# Substitutions in an antibody Fv against a Pasteurellaceae toxin

Target toxin: MYKLSALAHRDFLNILDYTENHFGAAQADSYAASLENTLNTLADSPLIGKKYTDLMGNPIMRFPHQQHMIFYRVRQNDIFVVRILHQQMETKLHITYN

Starting Fv: VH: QVQLQESGPGLVKPSETLSLTCTVSGFSDNSFNIHWVRQAPGKGLEWLGVIVNSGHANYNTPFTSRLTISVDTSKNQFSLKLSSVTAADTAVYYCARKRSQAFAHWGQGTLVTVSS VL: EIVLTQSPDFQSVTPKEKVTITCRASQSIGKALHWYQQKPDQSPKLLIKHASTLHSGIPSRFSGSGSGTDFTLTINSLEAEDAATYYCQQSEELPLTFGQGTKLEIK

Here is the predicted structure of the unmutated complex.
Amino acid sequence: MYKLSALAHRDFLNILDYTENHFGAAQADSYAASLENTLNTLADSPLIGKKYTDLMGNPIMRFPHQQHMIFYRVRQNDIFVVRILHQQMETKLHITYN
Amino acid sequence: QVQLQESGPGLVKPSETLSLTCTVSGFSDNSFNIHWVRQAPGKGLEWLGVIVNSGHANYNTPFTSRLTISVDTSKNQFSLKLSSVTAADTAVYYCARKRSQAFAHWGQGTLVTVSS
Amino acid sequence: EIVLTQSPDFQSVTPKEKVTITCRASQSIGKALHWYQQKPDQSPKLLIKHASTLHSGIPSRFSGSGSGTDFTLTINSLEAEDAATYYCQQSEELPLTFGQGTKLEIK
């Protein structure tokens, strides 16, 4: 199973709102389903992501899903999703904090 | 209930390419992680690699030059190709799926013999 | 690469006895260790996940313990059907690795 941080939950909702407003409800539903499938896959096989170190020096995993990057931590029985950021925003963070 | 089934030729000639298919059925979601594991006769288990529905794959280091794992999501089929085989590649090949980081589901396995 | 070393390689055991199999990891893997049973001509079967969590449908005579580098699988009262090869497997890092196996036979 996966668990969302408060920020990741907000990220998820914002992604759905954005997709619905720009591409319609059917696309938002499709993207939500595909994103949830990716999160469940990561919970079961978390090592398919790439290992990085966050700005505080803590280990974090990254995995791309279409237009977004999923940031998560591996725990004993689950994954903890820290953020789900658009890849354009992730690129800015990567450049600034790499 | 989730079922995995390996299929492919049981005999492959040295230097040729071993090709196997894993067909997945019996589950209610579209989230897949399919691992390939092999077992030489009388020997232990060796992890080969993993692929997920998006096409992302990771391979065990000794196999990176010879192994390709792919997916056809429209058919729920996962393929393994191992090139330039030798007798050392003779093994039972399994596909397996993880749940909660453990291999909860295994196919029945298919024996592939590499012989002239 | 994390090497898992099982002990013993082979054990001949009388029914109803307690059996202990160990697995040692070449580096700490926390509790990212899982145990499988494989009977002749069959696929592996998940017994224990995360060192000590019994998988659904597995008899309570099986138990697991340990963390870090030293892990133990215990069969508290061996049944004839438990004759099999047992493997530990780590999920701490890629490549995923298995122990070499422990074969149990019934006397």
């Amino acid at each position: 199973m996966y668990k969302l941080s408060a920020l990741a939950h907000r990220d998820f909702l914002n992604i759905l709102d954005y997709t619905e407003n720009h591409f319609g409800a059917a696309q938002a539903d499709s993207y939500a389903a595909s994103l949830e499938n990716t999160l469940n896959t990561l919970a079961d096989s978390p090592l398919i992501g790439k290992k990085y170190t966050d700005l505080m020096g803590n280990p974090i995993m990254r995995f791309p899903h279409q237009q977004h990057m999923i940031f998560y931590r591996v725990r004993q029985n689950d994954i903890f999703v820290v953020r789900i950021l658009h890849q354009q925003m992730e690129t800015k963070l990567h450049i600034t904090y790499n | 209930q989730v079922q995995l089934q390996e299929s492919g030729p049981g005999l492959v000639k040295p230097s040729e390419t071993l090709s196997l298919t894993c067909t997945v059925s019996g589950f209610s979601d579209n989230s897949f992680n399919i691992h390939w594991v092999r077992q030489a006769p009388g020997k232990g288990l060796e992890w080969l690699g993993v692929i997920v529905n998006s096409g992302h794959a990771n391979y065990n280091t000794p196999f990176t030059s010879r192994l390709t794992i792919s997916v056809d999501t429209s058919k729920n089929q996962f393929s393994l190709k191992l090139s330039s085989v030798t007798a050392a590649d003779t093994a039972v090949y399994y596909c397996a799926r993880k749940r909660s980081q453990a291999f909860a589901h295994w196919g029945q396995g298919t024996l592939v013999t590499v012989s002239s | 690469e994390i090497v898992l070393t099982q002990s013993p390689d082979f054990q001949s055991v009388t029914p109803k006895e307690k059996v202990t199999i160990t697995c040692r990891a070449s580096q700490s893997i926390g509790k990212a260790l899982h145990w499988y049973q494989q009977k002749p001509d069959q696929s592996p079967k998940l017994l224990i996940k995360h060192a000590s969590t019994l998988h659904s449908g597995i008899p309570s005579r099986f138990s697991g313990s340990g963390s870090g580098t030293d892990f133990t699988l215990t069969i508290n009262s061996l049944e004839a059907e438990d004759a099999a090869t047992y493997y530990c497997q780590q999920s701490e890092e890629l490549p995923l690795t298995f122990g070499q196996g422990t074969k149990l036979e019934i006397k």

The site combined a helical stretch of the toxin, from Asn37 to Ile48, with its Phe63, Pro64 and the loop around Gln76. Heavy-chain CDR3 gathered around target Asp44, which formed a salt bridge with heavy-chain Arg99, while the light chain met target Leu47 and Gln76.

All structures and outcomes here were predicted computationally, and none was tested experimentally. Numbering is sequential along each chain rather than following an antibody scheme. Each trial was compared with the parent sequence, meaning the best design up to that point.

## Trial 1: heavy-chain N53E

Heavy-chain Asn53, in CDR2, had no stable contact with the toxin. The predicted effect of N53E was stronger binding, and it was carried forward. Glu53 found no stable partner either, but heavy-chain Asn30 now met target Asn37, and heavy-chain Ser31 left that residue to hydrogen-bond with target Asp44. The benefit may have been indirect.

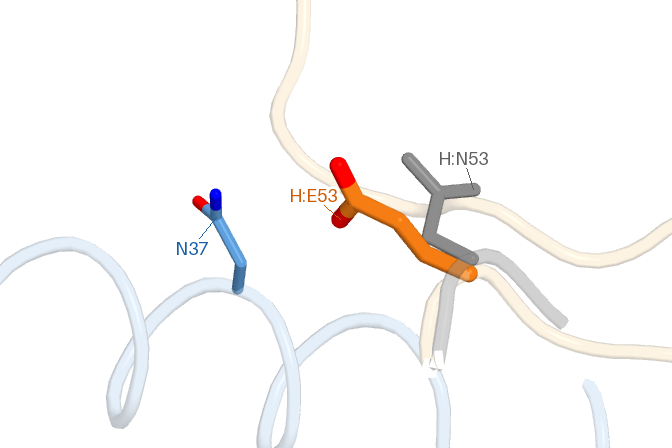
Heavy-chain N53E near target Asn37, with the old side chain gray, the new one orange and the target blue. Throughout, dashed lines are the polar contacts of just the one model drawn; the text follows the consensus of the predictions, so the two can differ.

## Trial 2: heavy-chain F32S/light-chain L94W

Heavy-chain Phe32, in CDR1, hydrogen-bonded through its backbone to target Thr41, and light-chain Leu94, in CDR3, rested against target Leu47. Put simply, the pair made the modelled Fv stick less tightly. Both contacts survived and new hydrogen bonds appeared, including one from Trp94 to the target Leu47 backbone, so the contacts did not explain the loss.

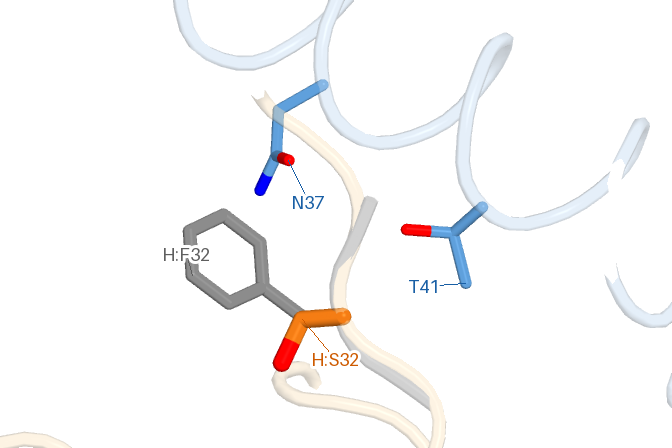
Heavy-chain F32S with target Asn37 and Thr41.

## Trial 3: heavy-chain F32Q/N33S

Alongside Phe32 and its backbone bond to target Thr41, heavy-chain Asn33 lay against target Ser45. The computed binding outcome, relative to the parent sequence, was a large loss. Gln32 kept the backbone bond and Ser33 hydrogen-bonded to Ser45. Removing the phenyl ring may have weakened the loop's internal support, but neither substitution was tested alone.

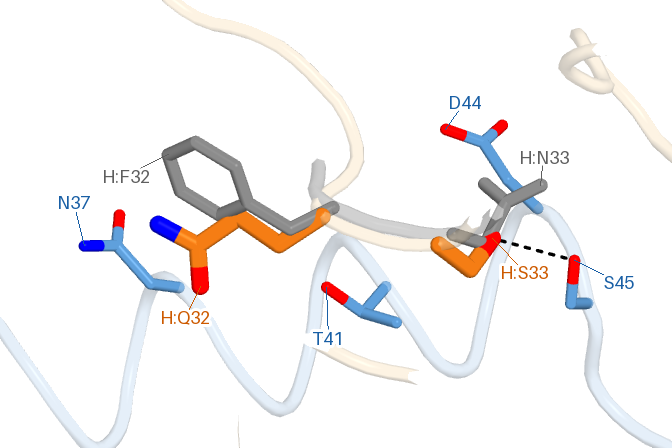
Heavy-chain F32Q/N33S with target Asn37, Thr41, Asp44 and Ser45.

## Trial 4: heavy-chain Q101H/light-chain E92K

Heavy-chain Gln101, in CDR3, touched target Pro46 and hydrogen-bonded to the target backbone at Asp44, Arg75 and Gln76. Light-chain Glu92 only grazed target Leu47. The substitutions left the predicted hold tighter, and both were kept.

His101 bonded to the target backbone at Ala43, Asp44, Gln76 and Asp78, and packed against Pro46, Asn77 and Asp78, while light-chain Lys92 stayed peripheral. A compact ring able to donate and accept hydrogen bonds plausibly suited this gap between helix and loop, although the light-chain charge reversal could also have contributed.

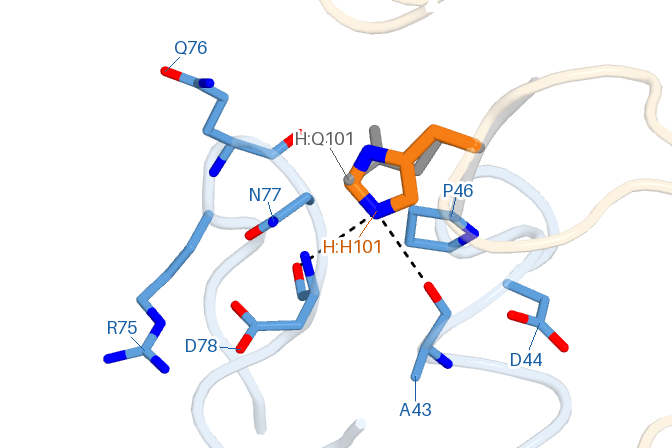
Heavy-chain Q101H with target Ala43, Asp44, Pro46 and Arg75 through Asp78.

## Trial 5: heavy-chain H35A/light-chain H50Q

Heavy-chain His35, in CDR1, hydrogen-bonded to target Ser45. Light-chain His50, in CDR2, bonded to the target Gln76 backbone and touched Gln76 and Asn77. After these substitutions, the Fv was expected to bind far more loosely. It could not be placed reliably on the toxin, suggesting that at least one histidine was an anchor.

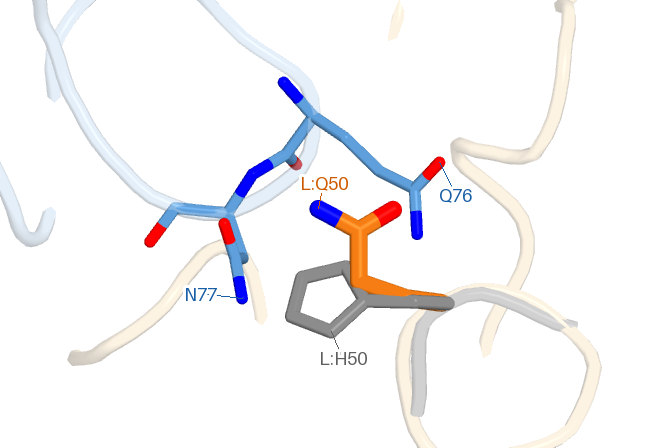
Light-chain H50Q, overlaid on the earlier design's pose, with target Gln76 and Asn77.

## Trial 6: heavy-chain K98M

Heavy-chain Lys98, in CDR3, leaned on target Ser45. The computed effect of K98M was much stronger binding, and it joined the parent sequence. Met98 covered both target Asp44 and Ser45, while heavy-chain Ser31 shifted to bond with the target backbone at Asn37 and Thr41. Methionine probably offered similar reach without the cost of burying a charge.

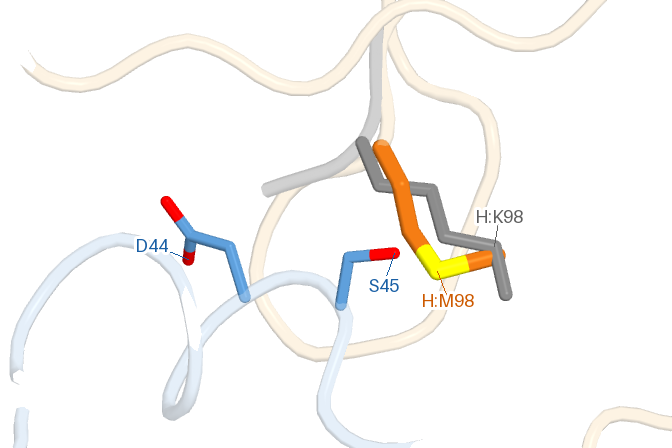
Heavy-chain K98M with target Asp44 and Ser45.

## Trial 7: heavy-chain N33H/H101F

Heavy-chain Asn33 touched target Ser45, and heavy-chain His101 bridged the toxin's helix and loop. In short, the variant was predicted to stick far less tightly. His33 reached target Thr41 and Phe101 reached target Val74 and Ile79, but the hydrogen bonds to target Ala43, Gln76 and Asp78 disappeared. Nonpolar packing may have been a poor replacement, or the larger His33 may have crowded its neighbors.

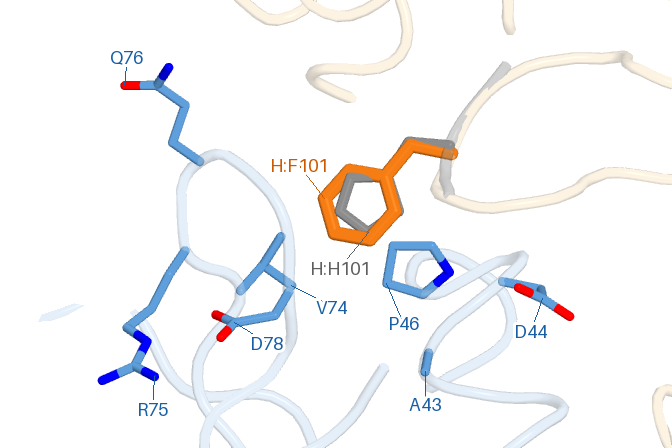
Heavy-chain H101F with target Ala43, Pro46, Val74, Gln76 and Asp78.

## Trial 8: light-chain L94F

Light-chain Leu94 sat against target Leu47. Compared with the parent sequence, the modelled outcome for binding was a loss. Phe94 also reached target Ile48, but heavy-chain His56 lost its contact there. Together with the earlier tryptophan variant, this suggested that aromatic bulk fitted less well than leucine.

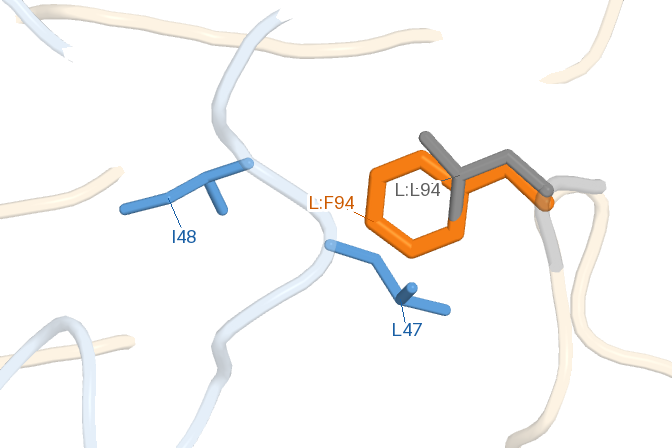
Light-chain L94F with target Leu47 and Ile48.

## Trial 9: heavy-chain V50I/H101Y

Heavy-chain Val50, in CDR2, brushed target Ser45 and Ile48, while heavy-chain His101 held the target backbone around Ala43 and Asp78. The pair left the computed grip looser. Ile50 packed against Ile48, and Tyr101 bonded to the target backbone at Asp44, Arg75 and Asp78, but not Ala43 or Gln76. Tyrosine may have been too long to reproduce histidine's geometry, though its effect was not isolated.

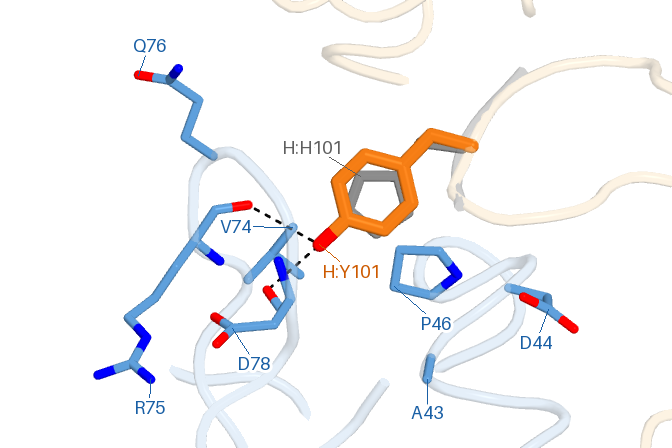
Heavy-chain H101Y with target Ala43, Val74, Arg75, Gln76 and Asp78.

## Trial 10: heavy-chain D29E

Heavy-chain Asp29, in CDR1, made no lasting target contact. After D29E, the Fv was expected to bind about as before, and the parent sequence stayed unchanged. Glu29 likewise had no regular partner, consistent with a conservative change outside the interface.

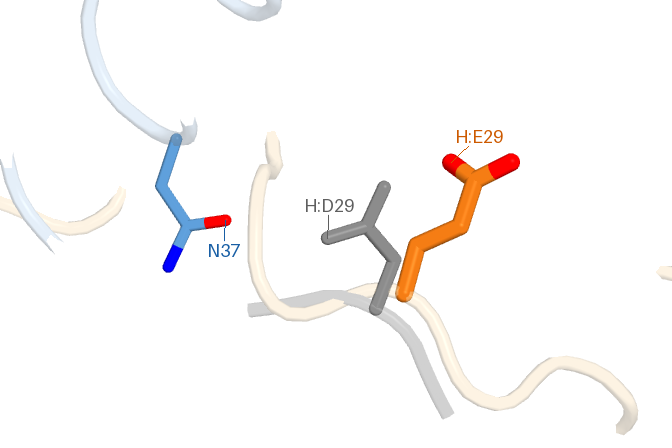
Heavy-chain D29E with target Asn37.

## Trial 11: heavy-chain S100D

Heavy-chain Ser100, in CDR3, bonded through its backbone to target Asp44 and touched target Asn77. The predicted effect of S100D was weaker binding. Asp100 kept the bond but lost Asn77, and heavy-chain His101 lost packing against both target residues. A carboxylate near target Asp44 and Asp78 was probably repelled.

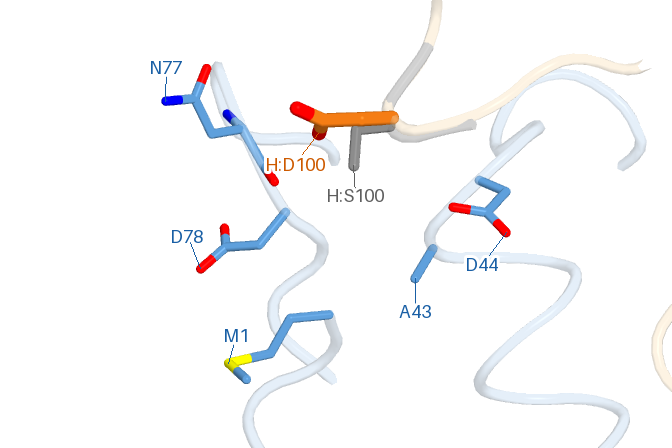
Heavy-chain S100D with target Asp44, Asn77 and Asp78.

## Trial 12: heavy-chain F32L

Heavy-chain Phe32 by now only skimmed target Thr41. Put simply, the modelled Fv stuck about as well with F32L, which was not adopted. Leu32 was equally marginal at the interface. Given the earlier serine and glutamine variants, this position may have needed hydrophobic bulk to support the loop.

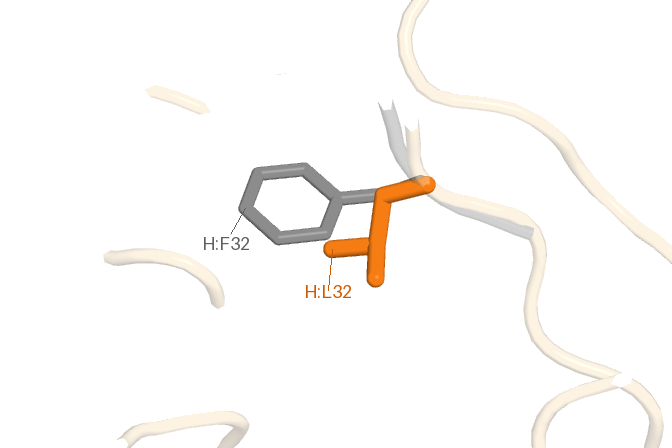
Heavy-chain F32L, with no target residue near enough to show.

## Trial 13: heavy-chain N58T

Heavy-chain Asn58, in CDR2, packed against target Ile48. The predicted binding outcome for N58T was a loss against the parent sequence. Thr58 scarcely reached Ile48, and heavy-chain Val50 replaced heavy-chain His56 in contacting it. The shorter, branched side chain probably covered this patch less well.

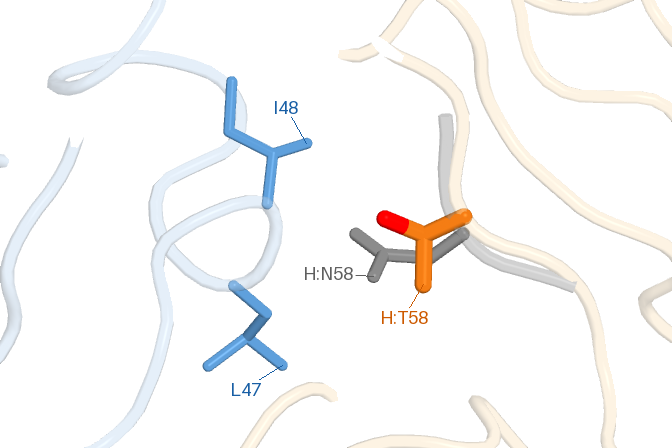
Heavy-chain N58T with target Leu47 and Ile48.

## Trial 14: heavy-chain N30S/S100V

Heavy-chain Asn30, in CDR1, lightly touched target Asn37, while heavy-chain Ser100 met target Asp44 and Asn77. The substitutions left the predicted hold much looser. Ser30 had no stable contact. Val100 kept serine's contacts, but neighboring His101 again lost packing on target Asp44 and Asn77. As with aspartate, a larger residue at 100 may have disturbed CDR3, although N30S could share the blame.

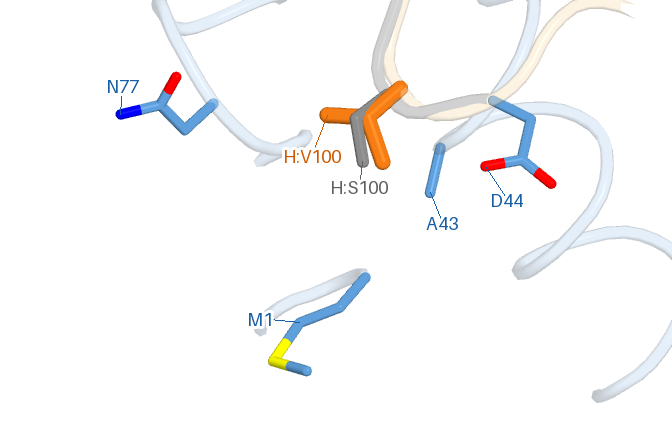
Heavy-chain S100V with target Met1, Ala43, Asp44 and Asn77.

## Trial 15: heavy-chain E53I/H101F

In this parent sequence, heavy-chain Glu53 hydrogen-bonded to target Thr41, and the heavy-chain His101 ring bonded to the target backbone at Ala43, Gln76 and Asp78. After both substitutions, the Fv was expected to bind more loosely. Ile53 lost contact, and Phe101 packed against target Pro46, Val74 and Asp78 without histidine's side-chain bonds. Lost polar contacts at either position could account for the result.

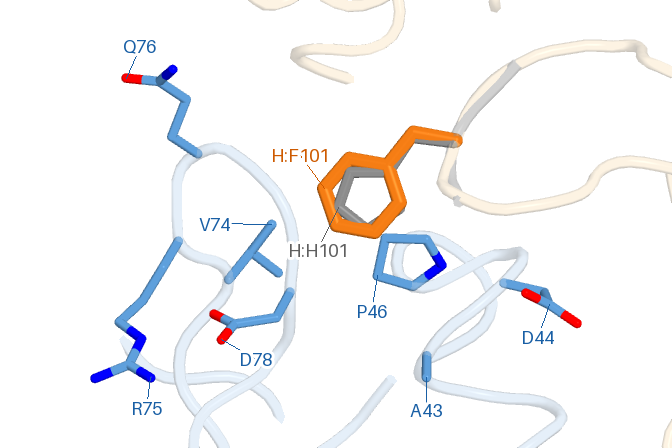
Heavy-chain H101F with target Ala43, Pro46, Val74, Gln76 and Asp78.

## Trial 16: heavy-chain H35R

Heavy-chain His35 supplied a hydrogen bond to target Ser45. The computed effect of H35R was far weaker binding, and no dependable binding arrangement emerged. Since the alanine-containing variant behaved similarly, this position probably depended on histidine's particular size and bonding geometry.

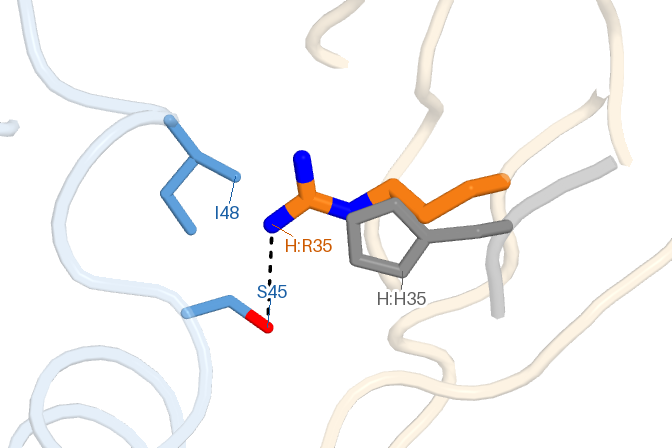
Heavy-chain H35R with target Ser45 and Ile48.

## The final design and what the target wants

The best design carried heavy-chain N53E/K98M/Q101H and light-chain E92K. It was predicted to bind far better than the starting Fv, with a confidently modelled interface.

Final Fv: VH: QVQLQESGPGLVKPSETLSLTCTVSGFSDNSFNIHWVRQAPGKGLEWLGVIVESGHANYNTPFTSRLTISVDTSKNQFSLKLSSVTAADTAVYYCARMRSHAFAHWGQGTLVTVSS VL: EIVLTQSPDFQSVTPKEKVTITCRASQSIGKALHWYQQKPDQSPKLLIKHASTLHSGIPSRFSGSGSGTDFTLTINSLEAEDAATYYCQQSKELPLTFGQGTKLEIK

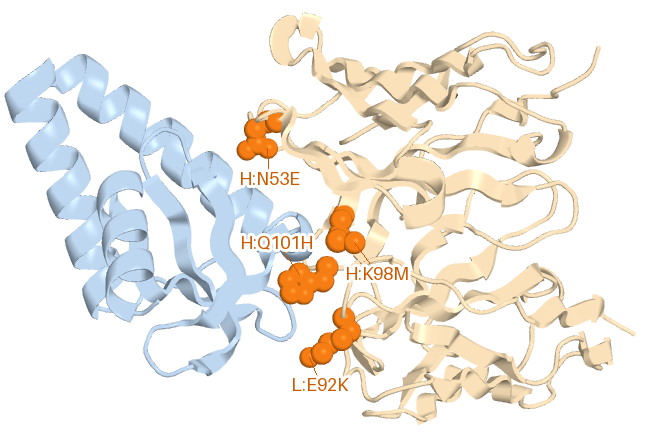
The final complex, with the target pale blue, the Fv pale orange and the substituted side chains as orange spheres.

The predictions favored an interface centered on heavy-chain CDR3: uncharged Met98 over target Asp44 and Ser45, positive Arg99 paired with target Asp44, a small serine at 100, and a hydrogen-bonding histidine at 101 between the toxin's helix and loop. Met98 had the clearest support, since Arg99 was never varied and position 101 never changed alone.

Around that core, they favored heavy-chain His35 at target Ser45, heavy-chain Glu53 near target Thr41, heavy-chain Asn58 at target Ile48, and aliphatic light-chain Leu94 at target Leu47. Heavy-chain position 29 accepted either acidic residue, and 32 accepted phenylalanine or leucine.

They argued against replacing heavy-chain His35, putting an acid at heavy-chain 100, or making light-chain 94 aromatic. Paired substitutions also cast doubt on polar residues at heavy-chain 32, valine at 100, and phenylalanine or tyrosine at 101.